User: The target is a YhcH/YjgK/YiaL family protein from the Bacteroidota/Chlorobiota group: MILDHLSRAEKYFAVHPGFKHAFEYLRRTDLRSLSDGRHDIEGDDLYIIIAEDHAGKERRKLETHRNYIDIQLAVDGSFPLEWHDVDSCRNVAAEYSAEKDVAFYNDPPLFTVHMVSDMFAVLFPEDAHAPQPPMTVTKKAIVKVAV

The starting design is a 92-residue minibinder: GLMSFDELLRRKRELRRFMNRVRRKARRNGGEMTPAEERFKAAFLAVVFAGLDADDAQGSSNAREELEDFQRRVEEAEKAMKVVEEEDRRNQ

Computed backbone of the complex, before any changes:
Amino acid sequence: MILDHLSRAEKYFAVHPGFKHAFEYLRRTDLRSLSDGRHDIEGDDLYIIIAEDHAGKERRKLETHRNYIDIQLAVDGSFPLEWHDVDSCRNVAAEYSAEKDVAFYNDPPLFTVHMVSDMFAVLFPEDAHAPQPPMTVTKKAIVKVAV
Amino acid sequence: GLMSFDELLRRKRELRRFMNRVRRKARRNGGEMTPAEERFKAAFLAVVFAGLDADDAQGSSNAREELEDFQRRVEEAEKAMKVVEEEDRRNQ
Repeated sequence: MILDHLSRAEKYFAVHPGFKHAFEYLRRTDLRSLSDGRHDIEGDDLYIIIAEDHAGKERRKLETHRNYIDIQLAVDGSFPLEWHDVDSCRNVAAEYSAEKDVAFYNDPPLFTVHMVSDMFAVLFPEDAHAPQPPMTVTKKAIVKVAV
Repeated sequence: GLMSFDELLRRKRELRRFMNRVRRKARRNGGEMTPAEERFKAAFLAVVFAGLDADDAQGSSNAREELEDFQRRVEEAEKAMKVVEEEDRRNQ
């Protein structure tokens, strides 16, 4: 997991060849103006999901993805992001679905990060994570970078 | 010789069509790929992002360097694709 401020994103461009393009998109685009849903940057290999999230929703299970790295941030607002190492998870809630590229775990998180505006989290396939409902309405962005 | 950006984009589209077939096959097999298919996937992703770098570099002092890298990645992915195609023929 990488956790840092968007102003320092250049530190991570060498981690994956798609990160430069992902972070440049995040900086150059008026994310508040994007409609909810998927927006392609480069087909299935680089795209962004814009989602509005609300207080009072059900808590979510830890999830993992095998075919994508996530870059998650709050566009407007804040949200709690739970984390665990997938190799330390013991309680499978749903086995990996190749069609949906997701597995779920009932394990409690190892820690929680409070995501505020202009911070990002990079979540690799080994990073089990759960973005939990915010205290106030929050617009989120999730960049999917193919691996 | 060095190919044009548009010619390399045409080759990338063919590699993407092949990658889509590999991805569909993997979904039917629980997400699993053979080692040759994994190598092709890695090579194809290198093509995708090298193409974006070369597109960004057009008209700049490093345009030729980025185009050469894009071409190298395309050629490497085409070789990796041929290995997967040969593997597929053996298993029919």

What does the site look like?

Expert: On the target, a loop and helix supply His16, Pro17, Gly18, Lys20, His21 and Glu24. Nearby lie the acidic Glu42 and Asp45, the nonpolar Leu46, and the chain's end, Val145 to Val147. The binder's first helix offers positive charges to the acids, while its second lays mostly nonpolar side chains across the site. All structures and binding outcomes here are computed, with no affinity measurements behind them.

User: What does R16L/L52I do? Binder Arg16 forms salt bridges with target Glu42 and Asp45, and binder Leu52 rests against target His21 and Glu42.

Expert: Predicted affinity falls sharply, and the mutant has no reliable pose. Leucine cannot pair with the acids, and isoleucine branches closer to the backbone than leucine does. Either mutation could be responsible.

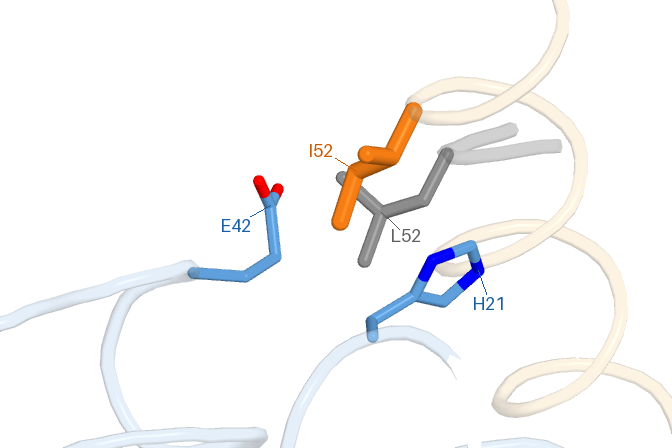
L52I is shown beside target His21 and Glu42, with the old side chain gray, the new one orange and target residues blue. These views use one predicted model apiece and draw its polar contacts as dashes; the text goes by what most predictions agree on, which may be fewer bonds.

User: And K12M/R23M? Binder Lys12 pairs with target Glu42, and binder Arg23 with target Asp45.

Expert: This is predicted to weaken binding greatly, leaving the binder's placement uncertain. Methionine is long but neutral, which suggests that the acids need a countercharge from at least one of these positions.

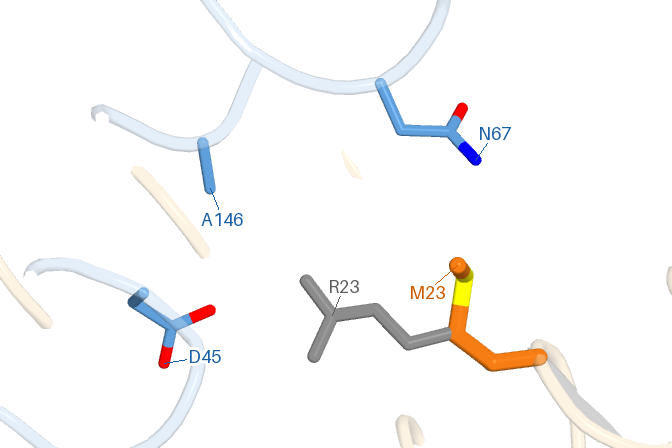
R23M is laid onto the earlier design's pose, near target Asp45, Asn67 and Ala146.

User: What about G30N/L45K? In the binder, loop residue Gly30 grazes target Tyr96 and Ala98, while Leu45 lies against target Asp45, Ala146 and Val147.

Expert: Predicted affinity drops steeply. Asn30 only brushes target Ala98. Lys45 keeps the contacts with Ala146 and Val147 and hydrogen-bonds to the Val147 backbone, but binder Lys41 loses its own bond and packing there. The new lysine may displace its neighbor, though losing a flexible loop glycine could also matter.

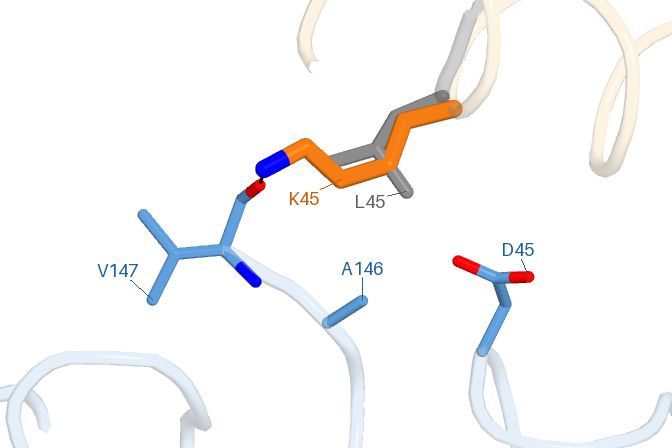
L45K is shown with target Asp45, Ala146 and Val147.

User: How does K12A/R16L fare? Both of the original binder residues pair with target Glu42, and Arg16 also reaches Asp45.

Expert: Binding is predicted to weaken severely, and no dependable pose emerges. Neither replacement can form a salt bridge, so Glu42 is probably left without a partner. The separate costs remain unknown.

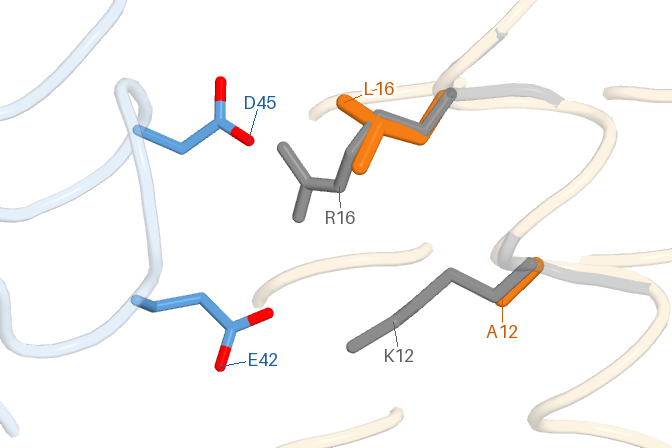
R16L and K12A are laid onto the earlier design's pose, beside target Glu42 and Asp45.

User: Take R16N/G30Y, which changes that same binder arginine and the glycine skimming target Tyr96 and Ala98.

Expert: There is a large fall in predicted affinity. Asn16 makes no lasting target contact, and Tyr30 only grazes target Arg66, Tyr96 and Ala98. Lost salt bridges are a plausible cause, but the loop mutation cannot be ruled out.

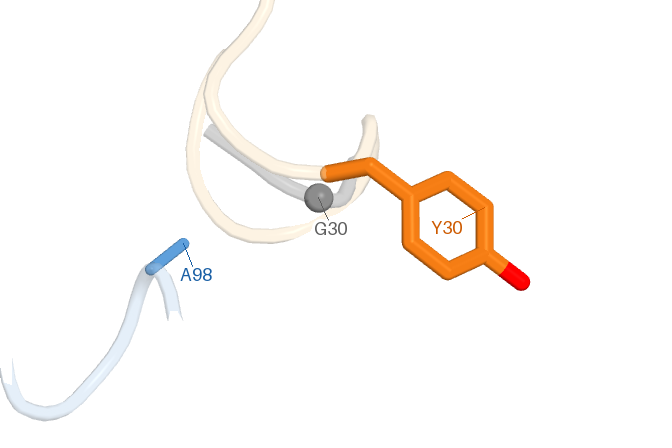
G30Y is shown near target Ala98.

User: What about R27Q alone? Binder Arg27 has only glancing contact with target Ala98 and Glu99.

Expert: It is predicted to weaken binding, even though Gln27 now packs against target Glu99. A positive charge may help near that acid without forming a steady salt bridge.

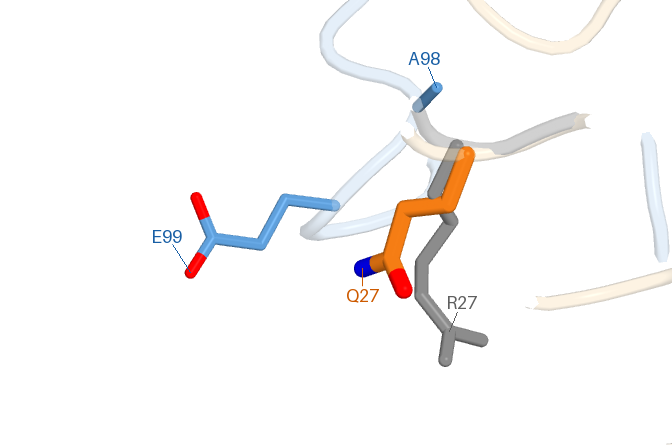
R27Q is shown with target Ala98 and Glu99.

User: And L52F, at the binder leucine that sits against target His21 and Glu42?

Expert: Predicted affinity plunges, and the complex cannot be modelled with confidence. This single mutation keeps the position nonpolar, so shape is the likely problem: a broad, rigid ring may not fit where leucine does.

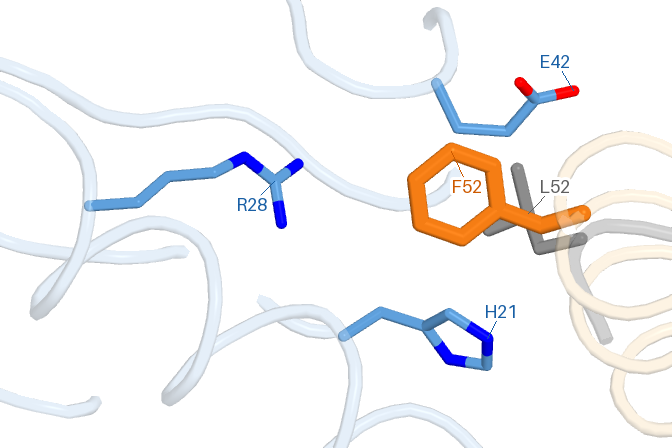
L52F is shown among target His21, Arg28 and Glu42.

User: What happens with R23M/D56N? Binder Arg23 pairs with target Asp45, and binder Asp56 sits near the like charge of target Glu24.

Expert: The mutant is predicted to bind far more weakly and has no trustworthy pose. Any relief of repulsion at Glu24 does not rescue it. Both mutants carrying R23M fare badly, which points toward that salt bridge without isolating it.

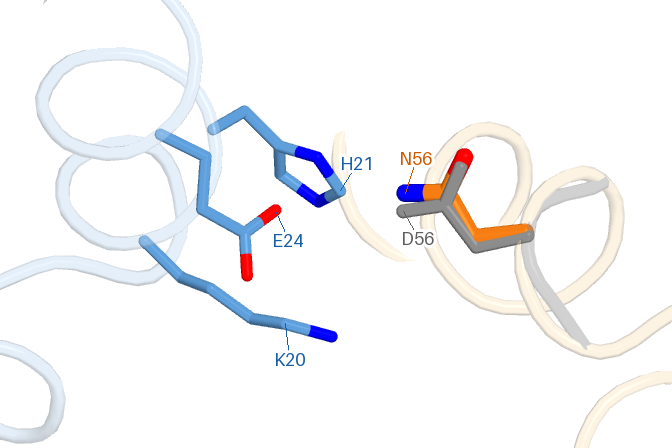
D56N is laid onto the earlier design's pose, near target Lys20, His21 and Glu24.

User: How about L45Y/D56E? Binder Leu45 contacts target Asp45, Ala146 and Val147, and binder Asp56 is the acid near target Glu24.

Expert: Predicted affinity falls a long way, and the pose shifts. Tyr45 lies against target His16, Pro17, Gly18 and Asp45, hydrogen-bonding to the backbones of Asp45 and Ala146, while Glu56 has no steady contact. Binder Arg23 and Arg27 gain bonds to target Val147 and Asn67, respectively.

However, binder Lys41 loses its bond to target Val147, binder Val48 leaves target Asp45, and binder Phe49 leaves target His16. The tyrosine may be intruding on Phe49's space, although D56E could contribute.

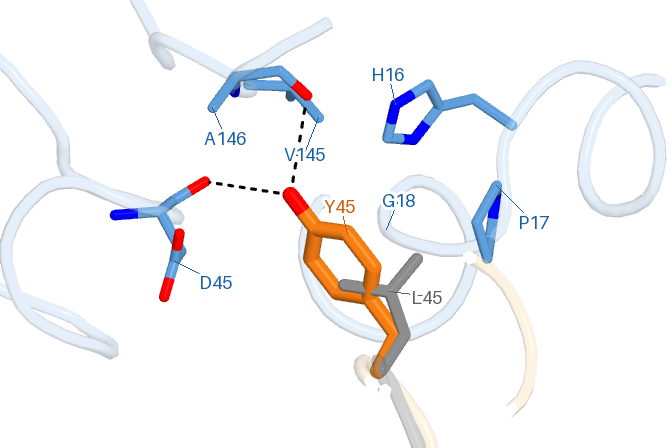
L45Y is shown with the old binder laid onto the new pose, near target His16, Pro17, Gly18, Asp45, Val145 and Ala146.

User: What does M81R do? Met81, in the binder's third helix, has no steady contact with the target.

Expert: Predicted affinity is essentially unchanged. Arg81 makes no lasting contact either, so its charge is probably too remote to matter. The starting sequence remains the working design.

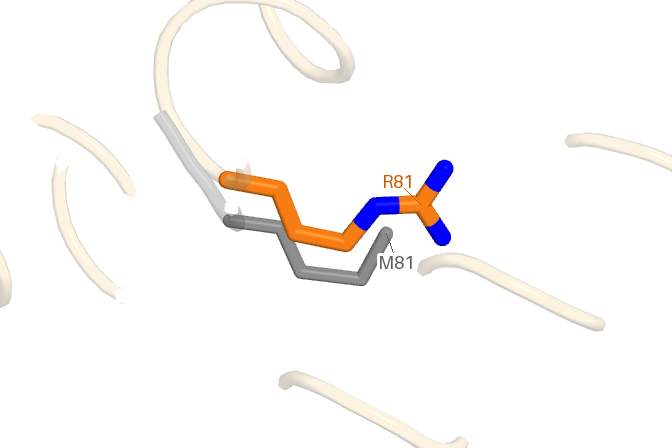
M81R is shown with no target residue close enough to draw.

User: And F49W? Binder Phe49 covers target His16, Pro17, Gly18 and Leu46.

Expert: This mutation is predicted to strengthen binding, and the mutant becomes the working design. Trp49 keeps those contacts and also reaches target Val145, although binder Lys41 stops packing against target Val147. The larger ring probably fills this mostly nonpolar patch more completely, with target Gly18 leaving room because it has no side chain.

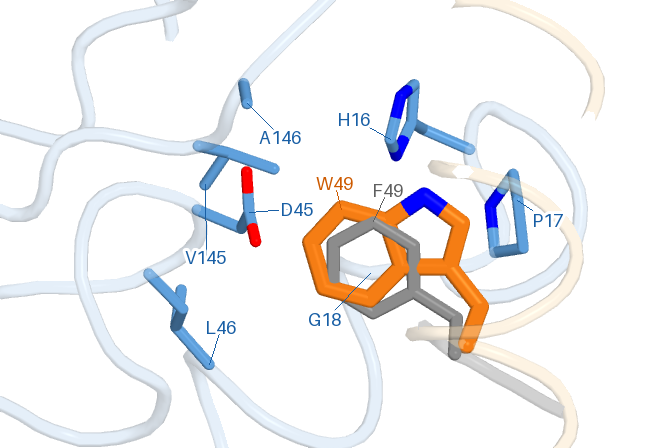
F49W is shown with target His16, Pro17, Gly18, Asp45, Leu46, Val145 and Ala146.

User: On that background, what about V48A/D56L? Binder Val48 rests on target Asp45. Binder Asp56, still near target Glu24, now forms a salt bridge with target Lys20.

Expert: A large loss of affinity is predicted. Ala48 touches target Glu42, and Leu56 only skims target His21 and Glu24. Binder Asp53 takes over the pairing with Lys20, and Trp49 gains contact with target Asp45, but binder Lys41 and Leu45 lose their hold on target Val147. A smaller side chain and a missing charge may together unsettle the helix's fit.

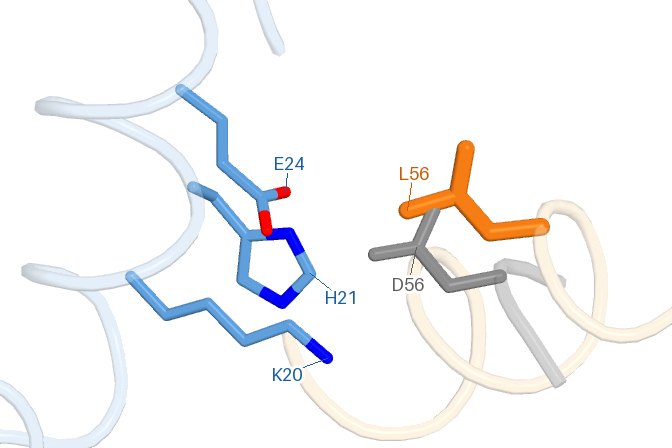
D56L is shown with target Lys20, His21 and Glu24.

User: What about L52M, again replacing the binder leucine against target His21 and Glu42?

Expert: Predicted affinity holds about level, so the working design keeps leucine. Met52 preserves both contacts and adds target Leu46. Its flexible, leucine-sized chain can probably adapt to a space that phenylalanine's ring cannot.

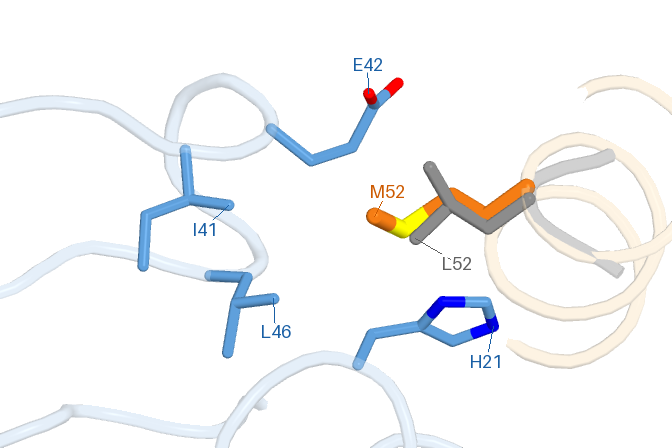
L52M is shown among target His21, Ile41, Glu42 and Leu46.

User: How does F44Y/V83P fare? Binder Phe44 just grazes target Asp45, and Val83, in the binder's third helix, has no steady target contact.

Expert: Predicted affinity rises, and both mutations join the working design. Tyr44 packs against target Asp45 and hydrogen-bonds to it, while binder Arg16 loses its salt bridge to that acid. Pro83 stays clear of the target. The new hydroxyl is the likelier explanation, but proline can bend or end a helix, and neither mutation is tested alone.

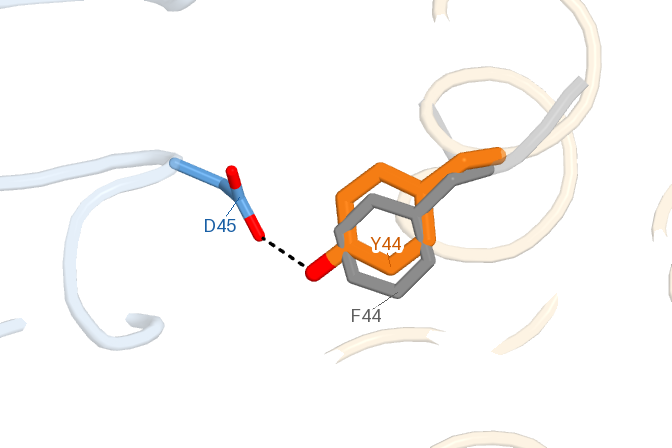
F44Y is shown beside target Asp45.

User: And E32W/L52N? Binder Glu32, in a loop, brushes target Arg66, and binder Leu52 lies against target His21 and Glu42.

Expert: The pair is predicted to weaken binding greatly, and the binder shifts. Trp32 has no steady contact, and Asn52 trades leucine's packing for a hydrogen bond to the backbone of target Pro17. Binder Arg16 and Asn20 gain packing along the target's acids, but binder Leu45 leaves target Ala146 and Val147, and binder Val48 leaves target Asp45. A small polar residue may seat the helix poorly, though E32W could share the blame.

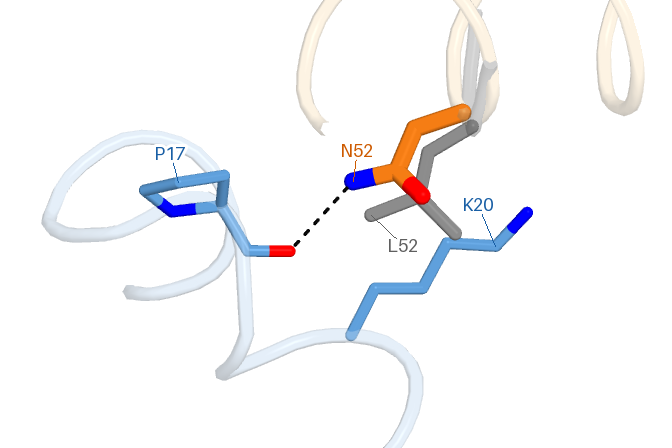
L52N is shown with the old binder laid onto the new pose, near target Pro17 and Lys20.

User: What does V48A do by itself, given that binder Val48 packs against target Asp45?

Expert: Predicted affinity falls. Ala48 still touches Asp45, binder Trp49 gains contact with it too, and binder Arg27 settles against target Ala98. Those contacts do not explain the loss, but alanine may simply fill less space. The drop is milder than with V48A/D56L, hinting that D56L has its own cost, although the backgrounds differ.

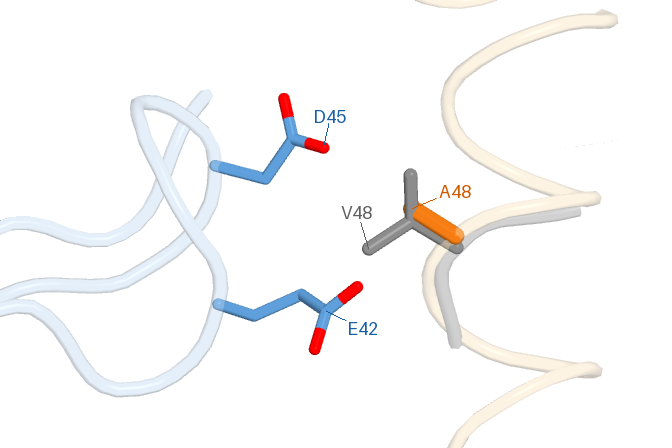
V48A is shown with target Glu42 and Asp45.

User: And R27K, at the binder arginine that grazes target Ala98 and Glu99?

Expert: Predicted affinity hardly moves, and the working design keeps arginine. Lys27 makes the same faint contacts. Together with the loss predicted for glutamine, this suggests that positive charge matters more here than close packing.

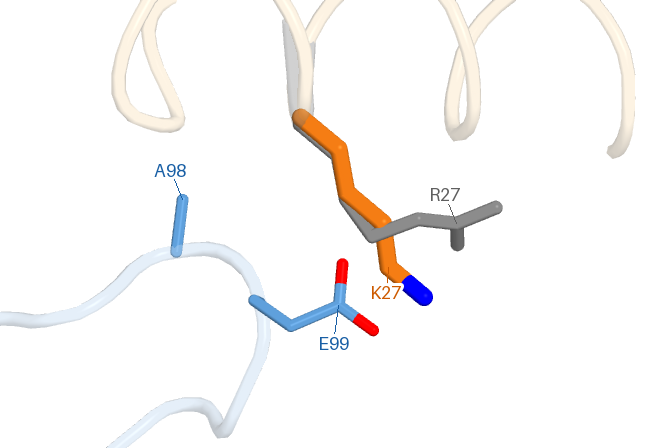
R27K is shown with target Ala98 and Glu99.

User: Which design comes out best overall?

Expert: The one carrying F44Y/F49W/V83P, which has a confidently modelled interface and is predicted to bind far more strongly than the start. Its sequence is: GLMSFDELLRRKRELRRFMNRVRRKARRNGGEMTPAEERFKAAYLAVVWAGLDADDAQGSSNAREELEDFQRRVEEAEKAMKPVEEEDRRNQ

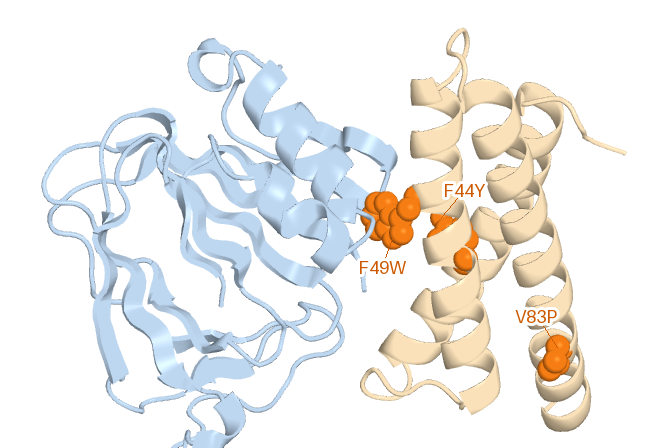
The whole final complex is shown with the target pale blue, the binder pale orange and the side chains that differ from the start as orange spheres.

User: So what does this target want from a binder?

Expert: The predictions favor a closely fitted second helix. Binder position 49 suits tryptophan, spanning target His16, Pro17, Gly18, Leu46 and Val145. Position 52 suits leucine or methionine against target His21 and Glu42, position 48 prefers valine to alanine, and Leu45 covers target Ala146 and Val147.

Polar partners surround that core. Binder Lys12 pairs with target Glu42, while binder Arg23 and Tyr44 engage target Asp45. Binder Lys41 bonds to the target's Val147 backbone, binder Asp53 to target His21, and binder Asp56 pairs with target Lys20. Position 27 appears to prefer a positive charge.

The predictions argue against phenylalanine at binder position 52, alanine at 48 and glutamine at 27. Less certainly, because these mutations come in pairs, they disfavor neutralizing binder positions 12, 16 and 23, putting lysine or tyrosine at 45, or replacing Asp56. A new hydrogen bond is not expected to help much if it costs the contacts that seat the helix.